# A helical minibinder against a Streptococcus phage protein

The target is a phage protein from Streptococcus, or possibly one domain of it. The site combines a short helix, several strands and their adjoining loops, and the binder, a 79-residue miniprotein, lays two helices across it.

Target sequence: MRFADRVDLVAVTKERYDPDLGEYVGKDEQSLRVPAYVMDMSLDRQKLVYGEFKKDTKTVFLKRKPSFVFSKILYKGKPYKVTAEKQSDTVFYLEGDDSLG

Starting binder: QEEEEEEIEEFREAIREFRQFRRNFLQNLANKARERASNDGELRRYFRNVFRDTRREFREILRAMEEDLEEEEEELESQ

Backbone model:
């Protein structure tokens, strides 16, 4: 089946500073695992679309419209940032998220 | 069974959204190809090939989606 990939749609609750403890608390992640098709963006296509080569970009196609609001996607254990360019309710552009390595 | 019918209808909607995405993406790709190649004949030919390859890839994906949907519809009807 074409939608044999699985991705995790992730919502991240920001941590906050707790002055009583003197530390940051409350960071949480909620996720929903869904069927998907993950398409690599070829270097030739990246050059045409973006005018440059972007590291580790993908396009993900979801089988169903998500009802879960999310900010990033995990694919094969690797985090991807969802870009701001809106494509549709079921198609998203992803860039690798190396913010913490 | 009713849940399975809803999943199939959601799949039909996803295919409709893919067709819309494909149309918009290919139109944008053609516009970018003209813009980035400007008057460079080699770049125009190169980007035309990228466009053709992308269009072919999307056609294959759409065909596979439609085949998967047809298979699921047949499975539902055989119950």
């Amino acid at each position: 089946m074409r939608f044999a990939d699985r991705v995790d749609l992730v919502a991240v609750t920001k941590e906050r500073y707790d002055p009583d403890l003197g530390e940051y608390v409350g960071k949480d992640e909620q996720s929903l695992r869904v069927p998907a098709y993950v398409m690599d963006m070829s270097l030739d296509r990246q050059k045409l679309v973006y005018g440059e080569f972007k590291k580790d970009t993908k396009t993900v196609f979801l089988k169903r419209k998500p009802s879960f609001v999310f900010s990033k996607i995990l694919y094969k254990g690797k985090p991807y940032k969802v870009t701001a360019e809106k494509q549709s309710d079921t198609v998203f552009y992803l860039e690798g998220d190396d913010s913490l390595g | 069974q009713e849940e399975e019918e809803e999943e199939i209808e959601e799949f039909r909607e996803a295919i409709r959204e893919f067709r819309q995405f494909r149309r918009n993406f290919l139109q944008n790709l053609a516009n970018k190809a003209r813009e980035r190649a400007s008057n460079d004949g080699e770049l125009r030919r190169y980007f035309r090939n990228v466009f053709r390859d992308t269009r072919r890839e999307f056609r294959e994906i759409l065909r596979a989606m439609e085949e998967d949907l047809e298979e699921e519809e047949e499975e539902l009807e055989s119950q």

All structures and binding outcomes here are computed predictions, and none has been measured experimentally. Each variant is made from the best design so far, called the reference, and compared with it. Mutations are always in the binder.

## Around the target's helix

The Phe47→Tyr form of the binder is predicted to grip the target about as tightly as the starting design. Either ring, projecting from the binder's second helix, packs against target Leu48, and binder Ile61 picks up a contact with target Arg2. The added hydroxyl finds no hydrogen-bond partner on the target, which may be why it brings nothing. The reference stays as it is.

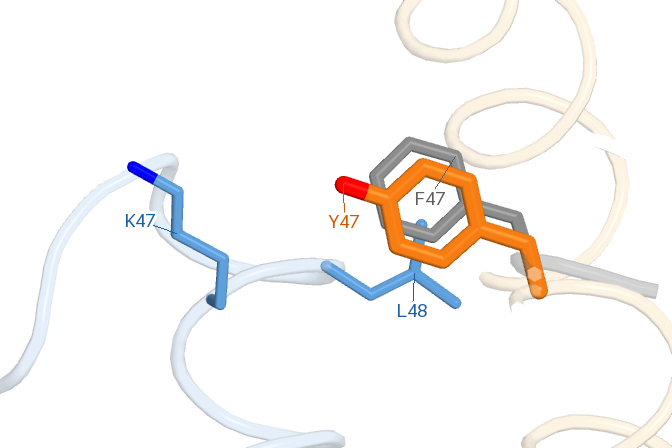
Phe47→Tyr beside target Lys47 and Leu48, with the old side chain gray, the new one orange and target residues blue. Here and below, any dashes link polar atoms that lie close in one sampled model; the text goes by what most predictions agree on, which may be fewer bonds.

Glu10→Asp with Phe47→Trp leaves modelled binding about the same. On the first helix, the shorter Asp10 still touches target Arg64 but loses the salt bridge. The larger Trp47 keeps target Leu48 and also reaches target Lys47, while binder Val50 slips off Leu48. Gains and losses may cancel, or each may be minor. Neither mutation is kept.

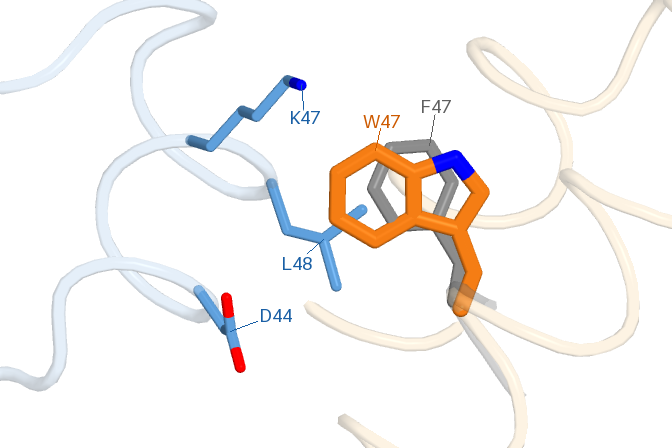
Phe47→Trp with target Asp44, Lys47 and Leu48.

Under Arg36→Ser and Asp68→Leu, predicted binding is severely impaired, and the binder has no reliable placement. In the reference, Arg36 hydrogen-bonds to the backbone of target Leu48 and Val49 at the end of the helix, which serine is probably too short to reach. Asp68 lies against target Met1 at the opposite end of the site. Either change could be responsible, and both are dropped.

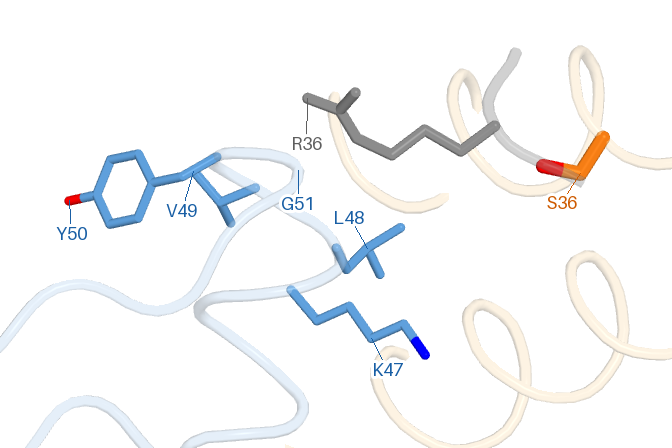
Arg36→Ser laid onto the reference pose, near target Leu48, Val49 and Gly51.

The form carrying Glu2→Pro and Leu29→Met is predicted to grip the target more tightly. Position 2, at the start of the first helix, makes no lasting target contact as either residue. Met29 packs on target Leu48 as leucine did, and nearby binder Phe25 gains target Met41. A flexible methionine may let this hydrophobic cluster settle, though proline could also help by favoring the start of a helix. The pair becomes the new reference.

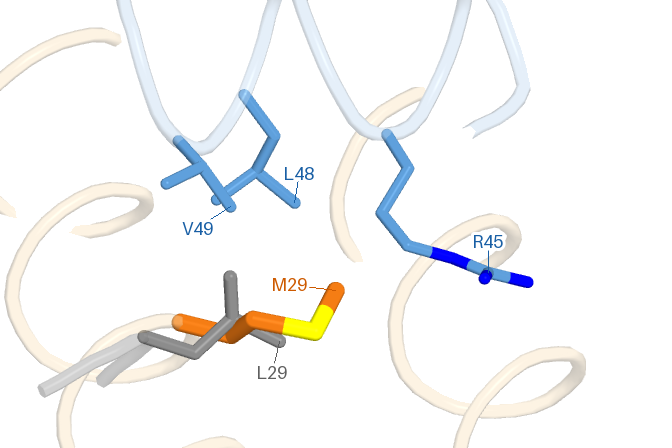
Leu29→Met with target Arg45, Leu48 and Val49.

## The loops and the strand face

Phe11→Leu leaves the binder holding the target less tightly in the model. Phe11, on the first helix, packs against both target Phe3 and Lys63, whereas leucine keeps only Lys63. Binder Glu72 also loses its salt bridge to that lysine, and binder Val50 loses target Arg45. Leucine is hydrophobic but apparently lacks the ring's reach, so Phe11 stays.

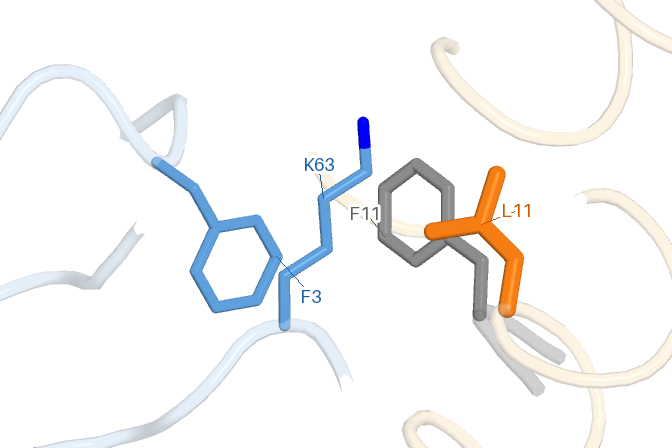
Phe11→Leu with target Phe3 and Lys63.

With Phe18→Asp and Tyr46→Trp, computed binding is greatly impaired and no dependable complex emerges. Phe18 packs on target Phe61 in the strands, and a carboxylate there would probably pay heavily for losing its water. Tryptophan at 46 removes the tyrosine hydroxyl from beside target Asp44, the partner of Tyr46 in a hydrogen bond. The buried charge is the more obvious suspect, but the pair cannot settle it. Both are discarded.

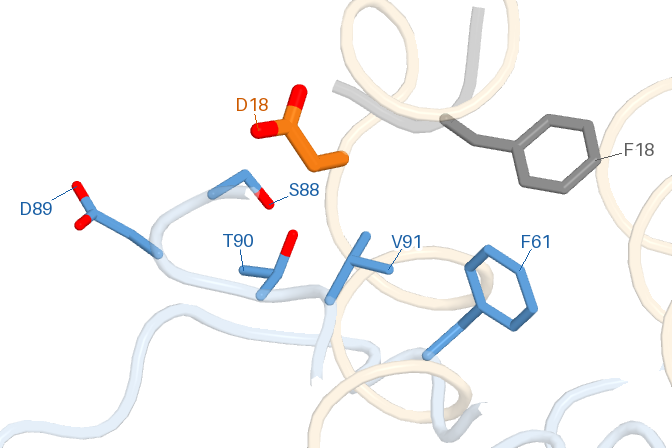
Phe18→Asp laid onto the reference pose, near target Phe61, Thr90 and Val91.

## The cluster around target Leu48

The Arg36→Glu, Phe47→Ile form is predicted to grip less tightly. Glu36 forms a salt bridge with target Lys47 and still touches Leu48, but it cannot donate arginine's hydrogen bonds to the backbone. Ile47 loses the ring's packing against those same target residues. The whole binder shifts, with its Asn49 gaining a hydrogen bond to target Asp44 and its Phe11 leaving target Phe3. The new polar contacts evidently fail to make up the difference, and the reference is unchanged.

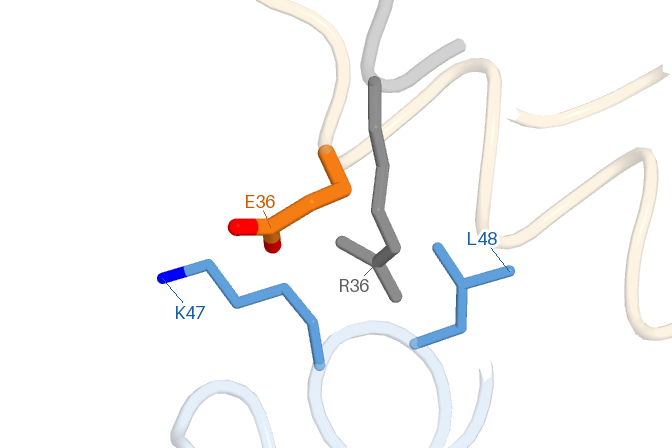
Arg36→Glu with target Lys47 and Leu48, the reference binder laid onto the variant's pose.

Met29→Lys with Glu71→Gly leaves expected binding far weaker, without a credible docking position. Lysine brings a charge to where methionine covers target Leu48. Glu71 has no persistent target contact, although glycine could loosen the second helix. Either effect is plausible, and neither mutation goes forward.

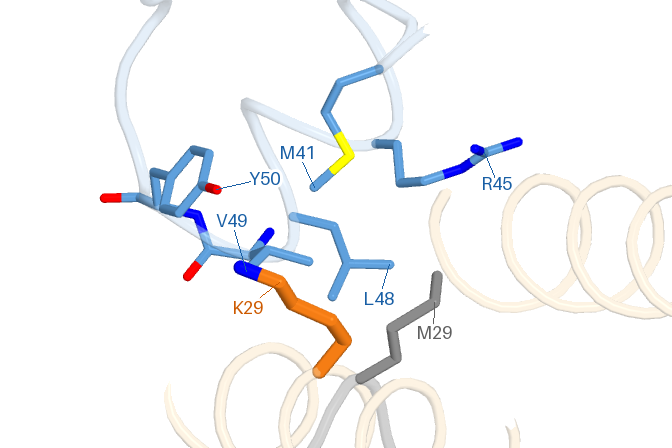
Met29→Lys laid onto the reference pose, near target Arg45, Leu48 and Val49.

Under Met29→Asp and Glu71→Trp, predicted binding is also badly impaired, and the placement is again uncertain. Aspartate is short, charged and ill-suited to covering target Leu48. Leucine and methionine both work at 29 while charges of either sign accompany large losses, which suggests a hydrophobic requirement. Both charged variants also alter position 71, however, so this remains an inference. Met29 and Glu71 stay.

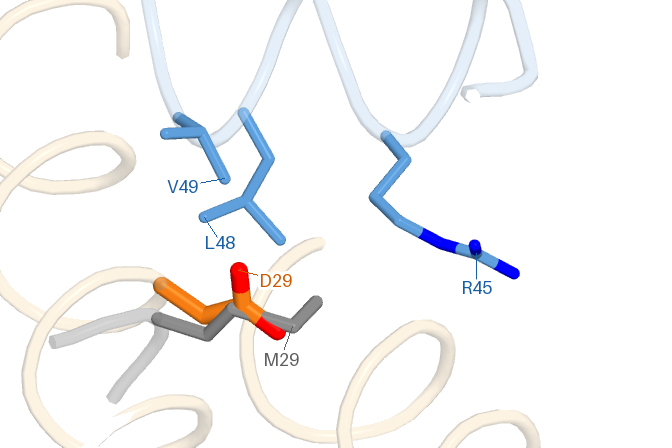
Met29→Asp laid onto the reference pose, near target Arg45, Leu48 and Val49.

## Across the strands, from Phe3 to Arg45

The Phe11→His form holds the target less tightly in the prediction. Like leucine, histidine keeps target Lys63 and loses target Phe3. A ring alone therefore seems insufficient, and the size and nonpolar surface of phenylalanine probably both count. Phe11 is retained.

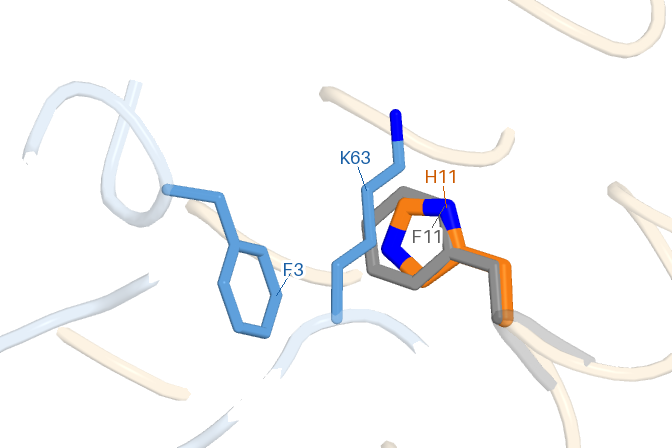
Phe11→His with target Phe3 and Lys63.

Glu57→Tyr leaves modelled binding much weaker, with no trustworthy pose. Glu57, on the second helix, packs on target Met39 and forms a salt bridge with target Arg45. Tyrosine removes the charge and adds a bulky ring. This single mutation shows that the position is sensitive, though not whether lost pairing or crowding matters more. It is rejected.

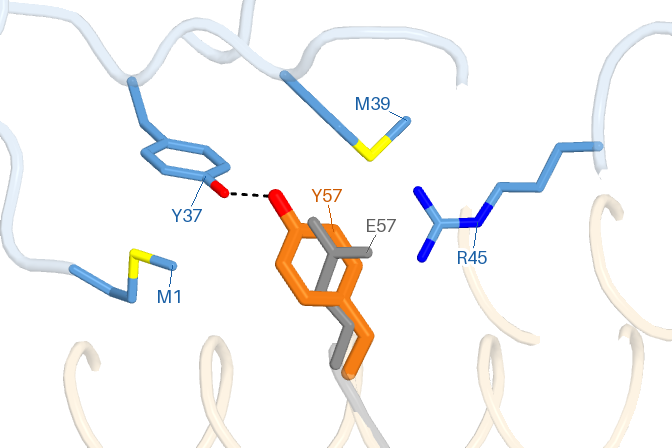
Glu57→Tyr with target Tyr37, Met39 and Arg45.

With Glu10→Trp and Asp68→Trp, computed binding is severely impaired and the binder finds no convincing position. In the reference, Glu10 rests against target Arg64, and Asp68 only grazes target Met1, Arg2 and Phe3. Such light contacts do not readily explain so large a loss. Swapping acids for large rings may crowd the rim or weaken its attraction to the target's basic residues. Neither change is kept.

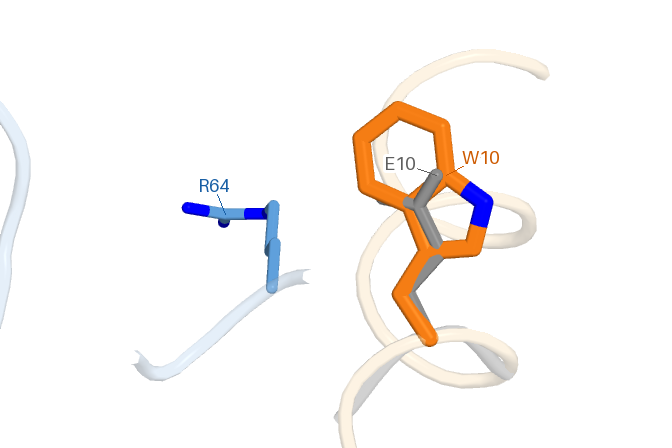
Glu10→Trp laid onto the reference pose, beside target Arg64.

## Between the target's helix and strands

The Val50→Tyr form is predicted to grip far less tightly, and its placement is unreliable. Binder Val50 sits against target Asp44, Arg45 and Leu48, where the second helix meets the target's helix. A compact side chain fits there, and tyrosine probably pushes the helices apart. Valine stays.

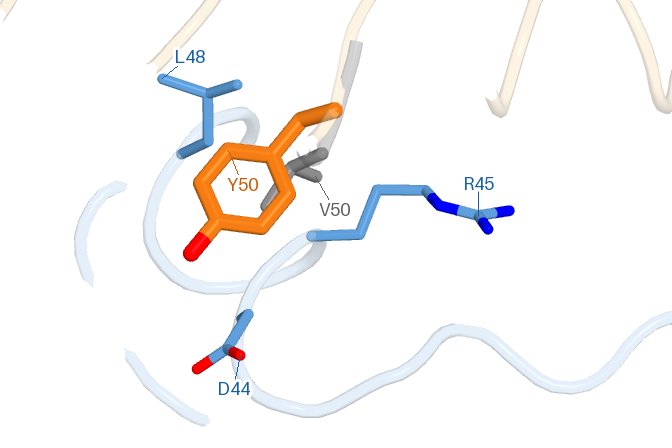
Val50→Tyr with target Asp44, Arg45 and Leu48.

Phe21→Leu leaves predicted binding weaker. From the first helix, Phe21 spans target Phe61, Val91 and Tyr93, while leucine reaches only Val91. Binder Glu17 also loses hydrogen bonds to target Ser88 and the Thr90 backbone. The ring seems both to cover the aromatic patch and to steady the neighboring polar contacts, and the reference keeps it.

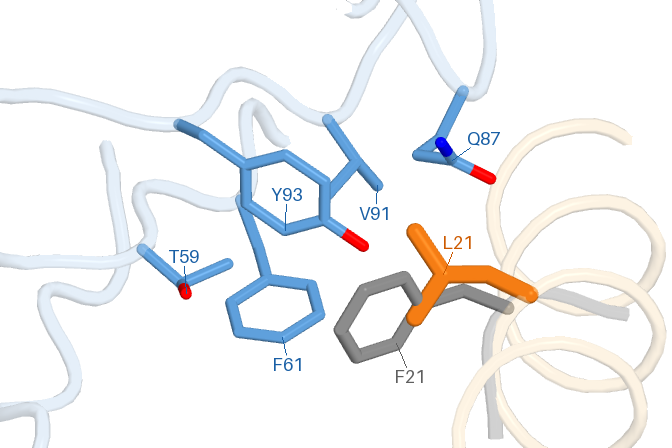
Phe21→Leu with target Phe61, Val91 and Tyr93.

Under Tyr46→Gly and Glu71→Gln, modelled binding is roughly preserved. Glycine gives up the packing and hydrogen bond with target Asp44, and binder Ala33 loses target Leu48. Position 71 remains without a steady contact. Unless glutamine compensates, Tyr46 contributes less than its contacts suggest, which also makes aspartate the likelier culprit in the earlier Phe18→Asp, Tyr46→Trp pair. The reference does not change.

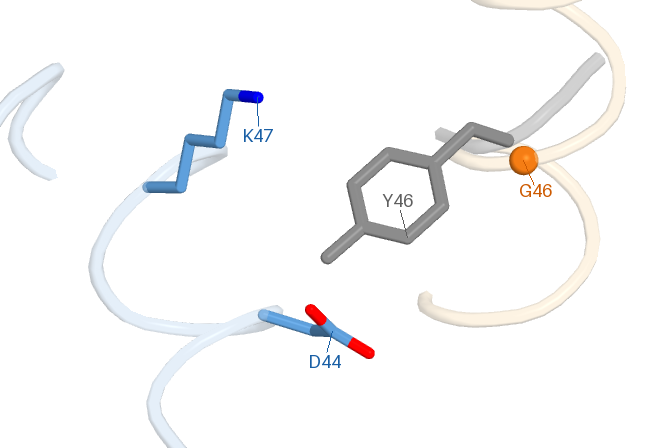
Tyr46→Gly with target Asp44 and Lys47.

The Phe18→Ala form is predicted to grip the target much more tightly. Alanine still touches target Phe61, and the surrounding contacts rearrange. Binder Phe58 now reaches Phe61 too, binder Phe21 gains target Thr59, and binder Phe11 gains target Tyr37, while Phe11 and binder Met65 both leave target Phe3. The large ring at 18 was probably keeping its neighbors from seating on the strands. Alanine makes room without introducing a charge as aspartate would, and this variant becomes the reference.

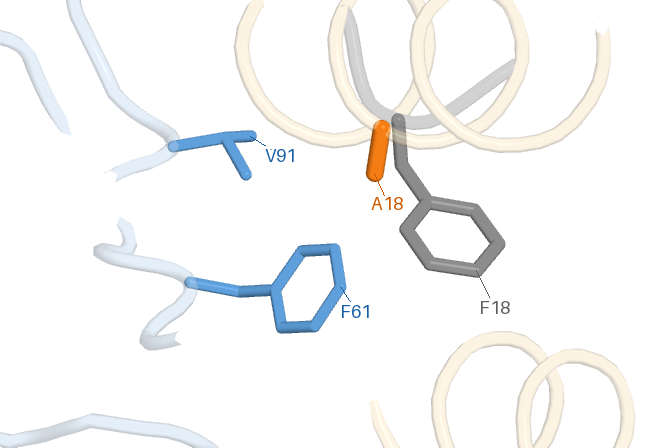
Phe18→Ala with target Phe61 and Val91.

## What the target asks of a binder

The best design carries Glu2→Pro, Leu29→Met and Phe18→Ala. Its predicted binding is far better than that of the starting design, and its interface is modelled with confidence.

Final binder: QPEEEEEIEEFREAIREARQFRRNFLQNMANKARERASNDGELRRYFRNVFRDTRREFREILRAMEEDLEEEEEELESQ

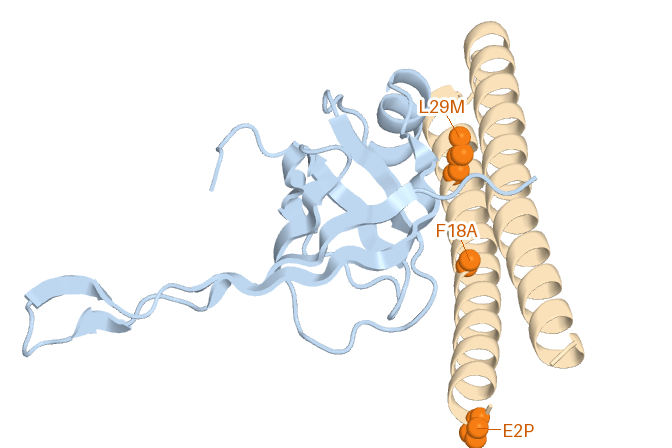
The final complex, with the target pale blue, the binder pale orange and side chains that differ from the start as orange spheres.

On the strands, the predictions favor hydrophobic side chains of well-matched size. Binder Phe21 covers target Phe61, Val91 and Tyr93, and binder Phe11 lies against target Tyr37 and Lys63. Between them, position 18 does best as a small, nonpolar alanine, with binder Phe58, Ile61 and Met65 also gathered around target Phe61.

At the target's helix, they favor a nonpolar cover for Leu48, made of methionine or leucine at binder position 29, a compact valine at 50 and an aromatic ring at 47, where the choice of ring seems flexible. Binder Glu57 paired with target Arg45 is worth keeping, as is probably binder Arg36 for its hydrogen bonding to the backbone. Binder Tyr46 appears dispensable.

The predictions argue against tyrosine at binder positions 50 and 57, and against leucine or histidine at 11 and leucine at 21. Less certainly, since these changes come only in pairs, they discourage charges at 18 and 29, the loss of Arg36, and large hydrophobic residues in place of the acids at 10 and 68.